Stepwise substitution in a nanobody against a bacterial DNA repair protein

The target is a DNA repair protein from Bacteroidota, possibly one domain of it: MDTQSKNIVSNKVAEIVLCYRPKVKLSQVPKITSSKEAYDVLLENWDKSKLQFVEQFKVMLLNRSNRVLGVVDVSTGGTSGTVADPKIIFAAAVKSNSSGMILVHNHPSGNRFPSNADNNLTERMVKLGKLMELPVLDHIIVTSESYYSYADEGGL
The starting binder is a nanobody, numbered sequentially along the chain shown: EVQLVESGGGLVQAGGSLRLSCAASGRTFSVDDMGWFRQAPGKERTFVARINVKTGREYYADSVKGRFTISRDNAKNTVYLQMNSLKPEDTAIYYCAAKEIDLEEPVKDYWGQGTQVTVSS

Predicted starting complex, target first:
């Protein structure tokens, strides 16, 4: 109909709505107060076909009572310590009304110990978590048979 | 900048209880977390429990969960570890630790001198 006589930018803008819609009652979700409990939840919910195949970075989001609000897939595949984008992590944390988080990634090789890149990412996220009032409670490296917890090892 | 002093260690029979204290002094406003680690003879130091001193959030090693309770008294800048149902395996030097997260400087860890806990069978 009429498109050539109008070169006017619309004044309409997107409406942004913040909401969180859990599928189960909070009393029915796991409560995490130790690294072992976190590992068990992560392993049960991890795609086993990828655990020994590709590095994945995730974040487990918690409320103030240490109930798991969700696990967010942040990135898949990667050869650098810059794979975990803080913008994605904090967007998910804010949208779920989290009060704390556990950083998570797997080492497909089965070597559960952190690299220097893992250490640098952890310190950066700890500082960002302090600023956002969304503390990093732990960073867990998952393998098919074991895990490493920064909190358990005094690194956090 | 931050000094940590443990107290409350000693000898106790299996099944007994002890309460450890860790008093922080110096630049205590900058401390974000306090907690406890332990080291048995000839073993690596292992995590026991920690508490975020600003929010009260608690975190425990699996081996002590349900038996040990960490708590804080912010007025005294002191963190406590209530150890119940003690086992000979809990015998170790218990170290208090604190973490300072400064946005402009590297994260700093502080450690106390340790207090001996011995659990006899």
């Amino acid at each position: 109909m009429d498109t050539q006589s109008k070169n006017i930018v619309s004044n309409k803008v997107a409406e942004i709505v913040l909401c969180y819609r859990p599928k189960v009652k909070l009393s029915q979700v796991p409560k995490i107060t130790s690294s072992k409990e976190a590992y068990d939840v992560l392993l049960e919910n991890w795609d086993k076909s990828k655990l020994q195949f590709v590095e994945q970075f995730k974040v487990m989001l918690l409320n103030r009572s240490n109930r798991v609000l969700g696990v967010v897939d942040v990135s898949t595949g990667g050869t650098s310590g810059t794979v975990a984008d803080p913008k994605i992590i904090f967007a998910a944390a804010v949208k779920s009304n989290s009060s704390g988080m556990i950083l998570v990634h797997n080492h497909p090789s089965g070597n559960r110990f952190p690299s220097n890149a893992d250490n640098n990412l952890t310190e950066r996220m700890v500082k960002l978590g302090k600023l956002m009032e969304l503390p990093v409670l732990d960073h867990i490296i998952v393998t098919s048979e074991s895990y490493y917890s920064y909190a358990d090892e005094g690194g956090l | 900048e931050v000094q940590l002093v443990e107290s409350g260690g000693g000898l106790v029979q299996a099944g007994g209880s002890l309460r450890l204290s860790c008093a922080a002094s110096g630049r205590t406003f900058s401390v974000d977390d306090m907690g406890w680690f332990r080291q048995a003879p000839g073993k690596e130091r292992t995590f026991v429990a920690r508490i975020n001193v600003k929010t009260g959030r608690e975190y425990y090693a699996d081996s002590v969960k349900g038996r040990f309770t960490i708590s804080r008294d912010n007025a005294k800048n002191t963190v406590y570890l209530q150890m119940n149902s003690l086992k000979p395996e809990d015998t170790a030097i218990y170290y208090c630790a604190a973490k300072e997260i400064d946005l402009e400087e590297p994260v700093k860890d502080y450690w106390g001198q340790g207090t001996q806990v011995t659990v006899s069978s």

The site on the target is mixed in character. One helix carries Val126, Lys127, Lys130 and Leu131, and a second short helical stretch carries Ser35, Lys36 and Glu37. Between them lie strand residues such as Leu62, Ser99, Gly100 and Asp138, and loops that hold Thr33, Arg64, Asn66, Glu133, Pro135, Leu137 and Leu156. The nanobody covers this surface with all three CDRs and part of its framework. Every structure and every outcome described here is computed by a prediction model, and none has been tested at the bench. Each design is compared with the running best, which at first is the starting nanobody.

The first design combines R50M and Y59V, both in CDR2. It scores far below the running best, which stands. Arg50 hydrogen-bonds through its side chain to the backbone of target Leu137, while Tyr59 lies against Thr33, Ser34, Asp138 and Ala151 and hydrogen-bonds to Asp138 and the backbone of Ser35. The model settles on no reliable placement for the variant, so its new contacts cannot be read. Both replacements are nonpolar and cannot form these side-chain hydrogen bonds, which may contribute.

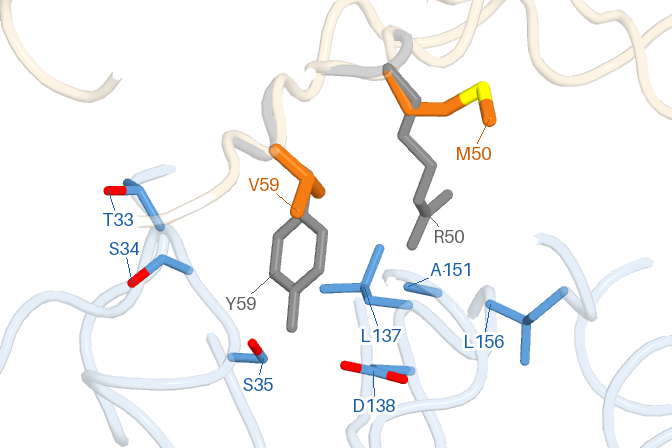
Y59V and R50M, laid onto the earlier design's pose, near target Thr33, Ser34, Ser35, Leu137, Asp138, Ala151 and Leu156; old side chains are gray, new ones orange and target residues blue. Dashes in these pictures mark polar contacts in a single prediction; the description keeps to bonds found in a majority of the models.

The next design carries S30R and D32Y in CDR1. It scores far below the running best and is set aside. Ser30 only grazes target Lys130, but Asp32 forms a salt bridge with it. The variant again has no dependable pose. A plausible reason is charge: the pair removes an acid facing a lysine and adds a base nearby.

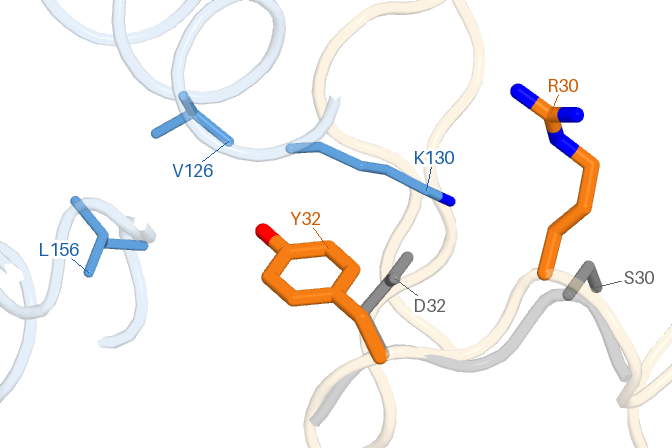
S30R and D32Y, laid onto the earlier design's pose, near target Val126, Lys130 and Leu156.

I101M, in CDR3, is tried alone. It scores far below the running best, so Ile101 remains. That isoleucine rests on target Val126, Lys127 and Lys130, and its backbone hydrogen-bonds to Lys130. Methionine is also nonpolar, and with no trustworthy pose for the variant, the contacts do not explain the size of the drop.

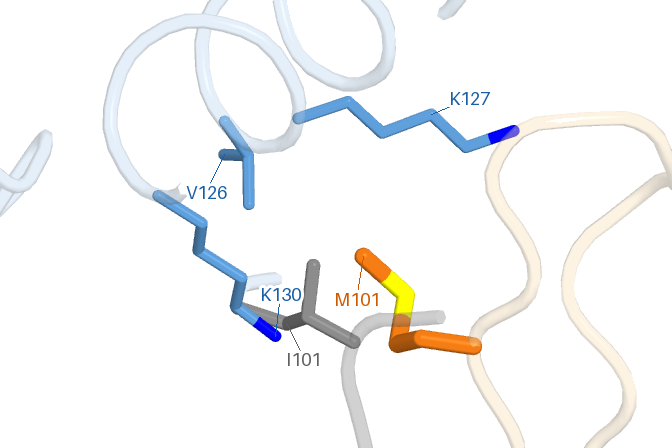
I101M near target Val126, Lys127 and Lys130.

N52W in CDR2 is paired with L103V in CDR3. This design scores far above the running best and replaces it. Asn52 has no steady contact with the target, whereas Trp52 lies against Pro135 and Leu137. Residue 103 touches Lys127 and Leu131 before and after. The side chain of Arg50 now hydrogen-bonds to the backbone of Leu156 instead of Leu137. The large aromatic surface of Trp52 probably suits its nonpolar neighbors, though the two substitutions are not separated.

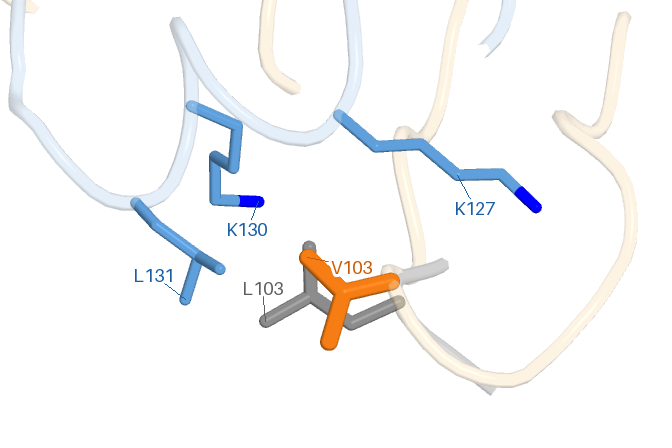
L103V near target Lys127, Lys130 and Leu131.

D32N, in CDR1, comes next on its own. It scores below the running best, and Asp32 is kept. The salt bridge with target Lys130 disappears, leaving Asn32 only a glancing contact, even though binder Lys54 gains a salt bridge with Glu133. Since asparagine is similar in size but uncharged, the loss of charge is the likely cause.

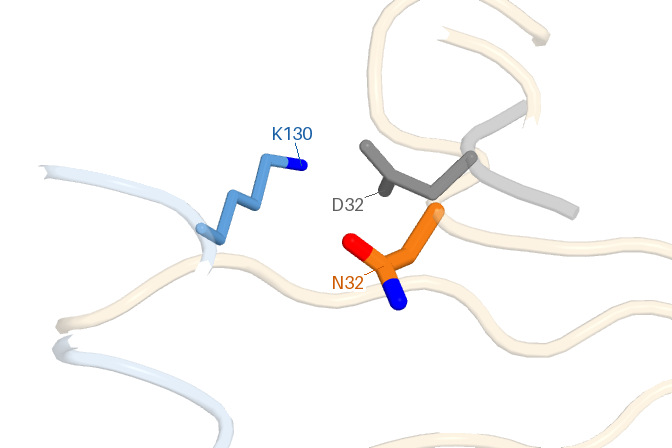
D32N near target Lys130.

Y59L in CDR2 is joined with D102E in CDR3. The design scores below the running best and is not carried forward. Leu59 still touches target Thr33 and Ser34 but loses Asp138, Ala151 and the hydrogen bonds of Tyr59. Residue 102 merely brushes Lys127 in either form. The drop may therefore owe more to leucine's lack of a polar group, although the pair was tried only together.

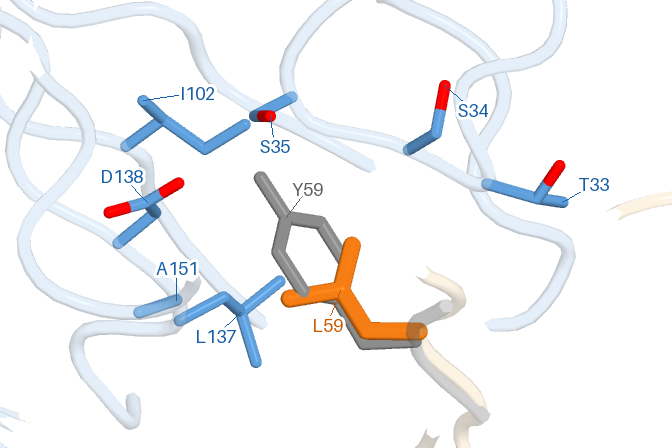
Y59L near target Thr33, Ser34, Ser35, Ile102, Leu137, Asp138 and Ala151.

I101L returns to the CDR3 isoleucine, again alone. It scores below the running best, so Ile101 stays. Leu101 keeps its contacts with target Val126 and Lys130 and the backbone hydrogen bond to Lys130, but no longer reaches Lys127. Leucine has the same size and polarity as isoleucine, so the difference in side-chain shape may matter here.

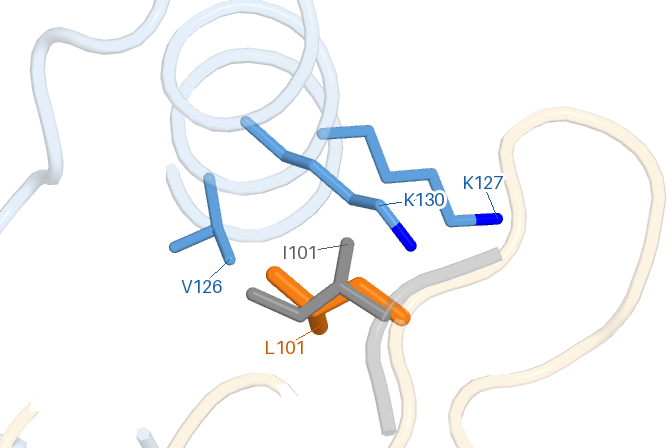
I101L near target Val126, Lys127 and Lys130.

D32Q in CDR1 is combined with T55L in CDR2. The design scores far below the running best, which is unchanged. Gln32 loses the salt bridge and only skims target Val126 and Lys130, while residue 55 shifts its contact from Arg64 to Pro135. The missing negative charge at position 32 is a likely contributor; the share due to Leu55 is unknown.

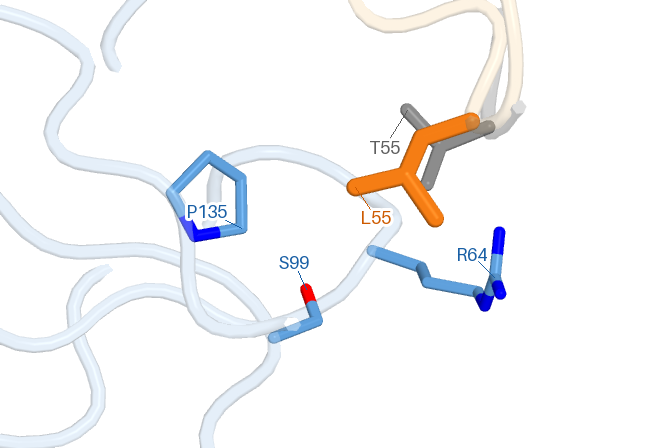
T55L near target Arg64, Ser99 and Pro135.

V107H is a single substitution late in CDR3. It scores far below the running best, and Val107 is retained. The valine makes only slight contact with target Glu123 and Lys127, and the variant yields no pose worth interpreting. Nothing in the contacts accounts for so large a fall.

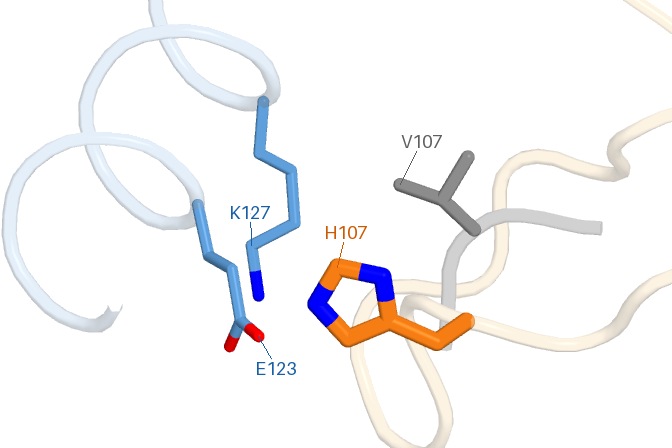
V107H near target Glu123 and Lys127.

Y59F in CDR2 is paired with E105P in CDR3. The design scores far below the running best and is dropped. Phe59 keeps the ring and its contact with target Thr33 and Ser34, but loses the hydrogen bonds to Asp138 and the backbone of Ser35. Pro105 loses the backbone hydrogen bond that Glu105 makes to Lys127. Lost hydrogen bonding at both positions may explain the result, with no way to divide the blame.

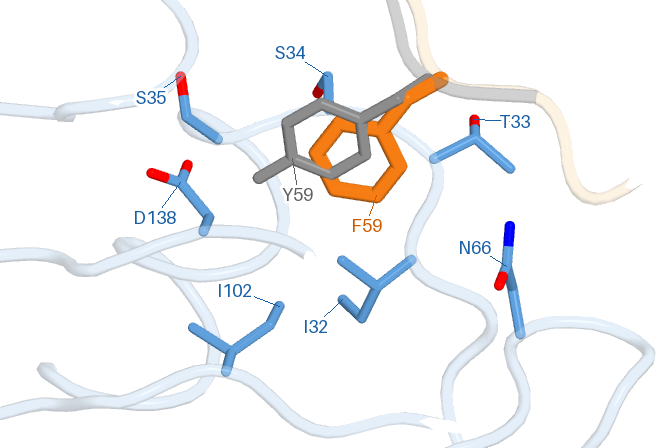
Y59F near target Ile32, Thr33, Ser34, Ser35, Asn66, Ile102 and Asp138.

R50I and T55Y, both in CDR2, are tried together. The design scores below the running best, so neither is adopted. Ile50 has no steady contact, losing Arg50's hydrogen bond to the backbone of target Leu156. Tyr55 stays against Arg64 and adds a backbone hydrogen bond to it. Isoleucine's lack of a polar group may outweigh that gain, but the effects are not isolated.

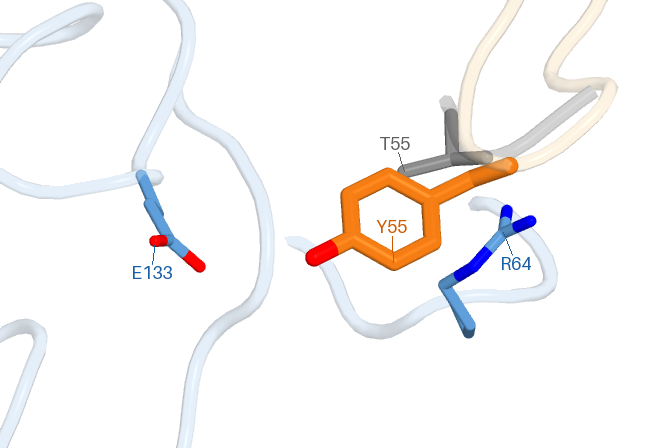
T55Y near target Arg64 and Glu133.

R50T and R57Y, also in CDR2, form the next pair. The design scores level with the running best, which is kept. Thr50 makes no steady contact. Arg57 hydrogen-bonds to Asn66, Ser99 and the backbone of Asn63; Tyr57 touches a wider patch, including Leu62, Arg64, Gly100 and Pro135, and still hydrogen-bonds to the backbone there. The broad contact of the aromatic ring may offset what is lost at position 50.

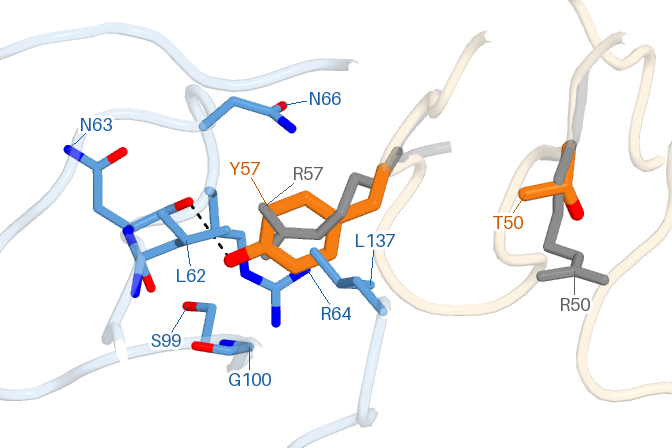
R57Y and R50T near target Leu62, Asn63, Arg64, Asn66, Ser99, Gly100 and Leu137.

V103L and D109R, both in CDR3, follow. The design scores above the running best and takes its place. Leu103, the starting residue restored, touches the same target residues as Val103, Lys127 and Leu131. Asp109 has no steady contact, whereas the side chain of Arg109 hydrogen-bonds to the backbone of Gly154 and Leu156. That new polar contact is a reasonable explanation, though the pair is untested apart.

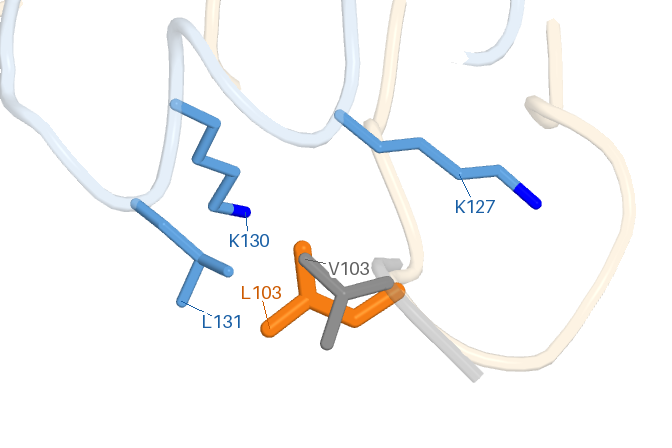
V103L near target Lys127, Lys130 and Leu131.

Y59N in CDR2 is combined with V107N in CDR3. The design scores far below the running best, which stands. Tyr59 has its full set of contacts at this stage, while Val107 hardly meets target Glu123. The variant has no pose firm enough to show what replaces them. Asparagine is polar but lacks tyrosine's aromatic ring, which may be part of the reason.

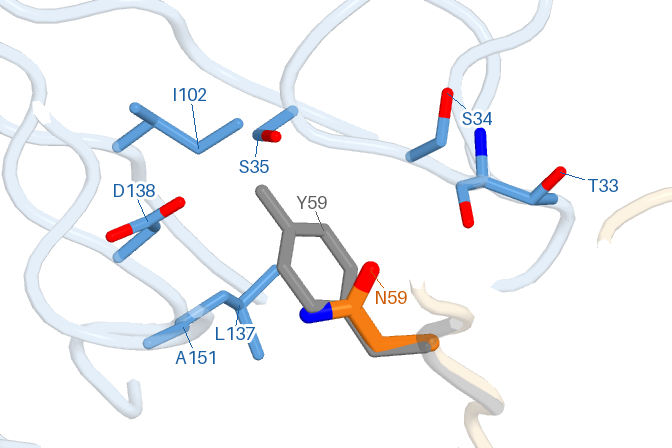
Y59N near target Thr33, Ser34, Ser35, Ile102, Leu137, Asp138 and Ala151.

D32F in CDR1 is joined with L103Y in CDR3. The design scores below the running best, and both original residues stay. Phe32 rests on target Lys130 and Pro135 but cannot replace the salt bridge, and Tyr103 keeps Leu131 while losing Lys127. The uncharged ring facing a lysine is a probable weakness, without excluding a cost from Tyr103.

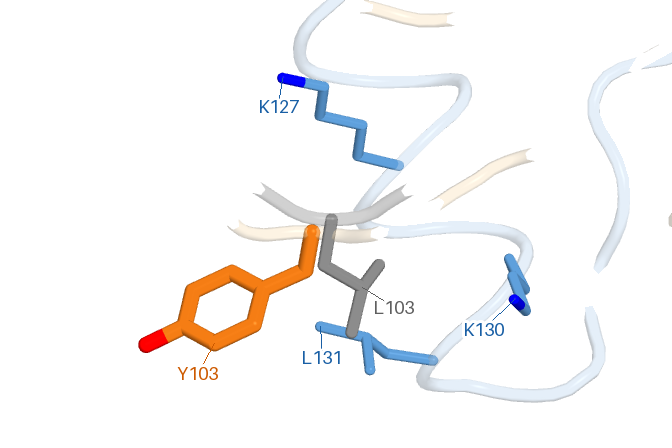
L103Y near target Lys127, Lys130 and Leu131.

R57M, in CDR2, is made alone. It scores above the running best and becomes the new one. Arg57's hydrogen bonds to Asn66, Ser99 and the backbone of Asn63 are gone, and Met57 instead lies against Leu62, Arg64, Asn66, Ser99, Gly100 and Leu137. A flexible nonpolar side chain seems to suit this patch better than a charged one.

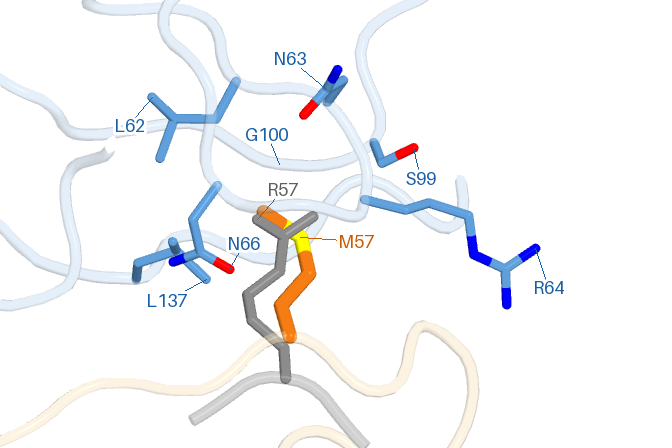
R57M near target Leu62, Asn63, Arg64, Asn66, Ser99, Gly100 and Leu137.

M57K in CDR2 is paired with E105D in CDR3. The design scores far below the running best, so Met57 and Glu105 remain. Lys57 regains hydrogen bonds to target Asn66, Ser99 and the backbone of Asn63, but loses contact with Leu62 and Arg64. Asp105 makes no steady contact, and nearby Ile101 loses Val126, Lys127 and its backbone hydrogen bond to Lys130. A charge at position 57 and the disturbed CDR3 may both contribute.

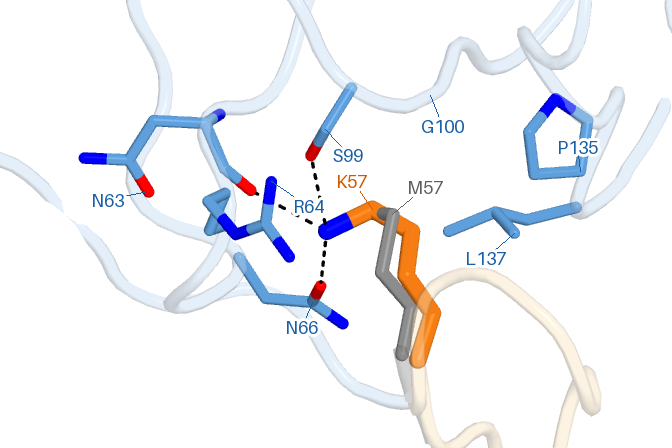
M57K near target Asn63, Arg64, Asn66, Ser99, Gly100, Pro135 and Leu137.

Y59R in CDR2 is combined with I101L in CDR3. The design scores below the running best and is not kept. Arg59 hydrogen-bonds to the backbone of target Ile32 and Ser34, but gives up Asp138, Leu137 and Ala151. Leu101 loses Lys127 and the backbone hydrogen bond to Lys130. Arginine has no aromatic ring to replace tyrosine's, a possible factor alongside the change at 101.

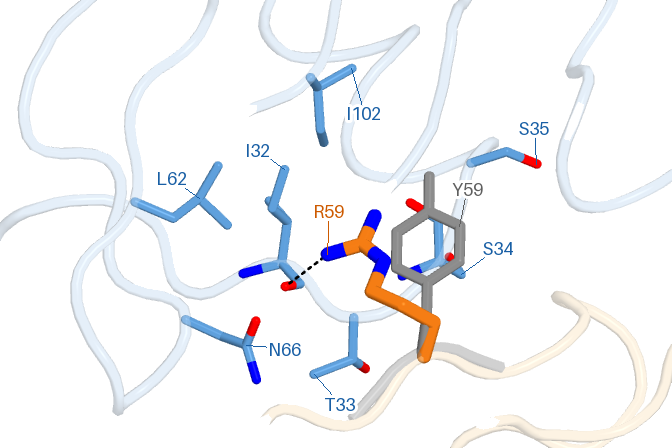
Y59R near target Ile32, Thr33, Ser34, Ser35, Leu62, Asn66 and Ile102.

The best design overall is therefore the one completed by R57M. It differs from the starting nanobody by N52W, R57M and D109R, and scores far above it: EVQLVESGGGLVQAGGSLRLSCAASGRTFSVDDMGWFRQAPGKERTFVARIWVKTGMEYYADSVKGRFTISRDNAKNTVYLQMNSLKPEDTAIYYCAAKEIDLEEPVKRYWGQGTQVTVSS

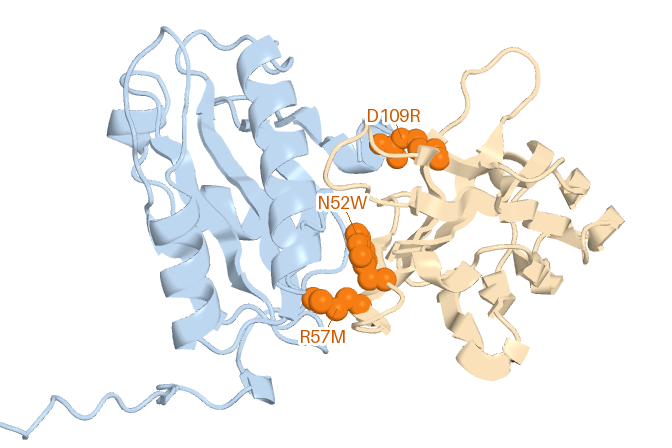
The whole final complex, with the target pale blue, the binder pale orange and the side chains that differ from the start shown as orange spheres.

For this target, the predictions favor an acid at position 32, facing Lys130: every replacement there scores lower, including asparagine alone. They favor tyrosine at 59, which combines an aromatic ring with hydrogen bonding beside Ser35 and Asp138; all its replacements fare worse, though always with a partner substitution. At 101 they favor isoleucine against the Val126 to Lys130 helix, since both methionine and leucine score lower alone. At 57, a long nonpolar side chain is preferred to arginine, while tyrosine is merely level in a pair. Tryptophan at 52, near Pro135 and Leu137, and arginine at 109, near Leu156, look favorable, but each arrived with a change at 103. The predictions advise against proline or aspartate at 105, where the backbone hydrogen bond to Lys127 is lost, and against histidine at 107; the 105 evidence comes only from pairs, and the reason at 107 is unclear. Position 50 remains open, because losing arginine's hydrogen bond accompanies both lower and level scores.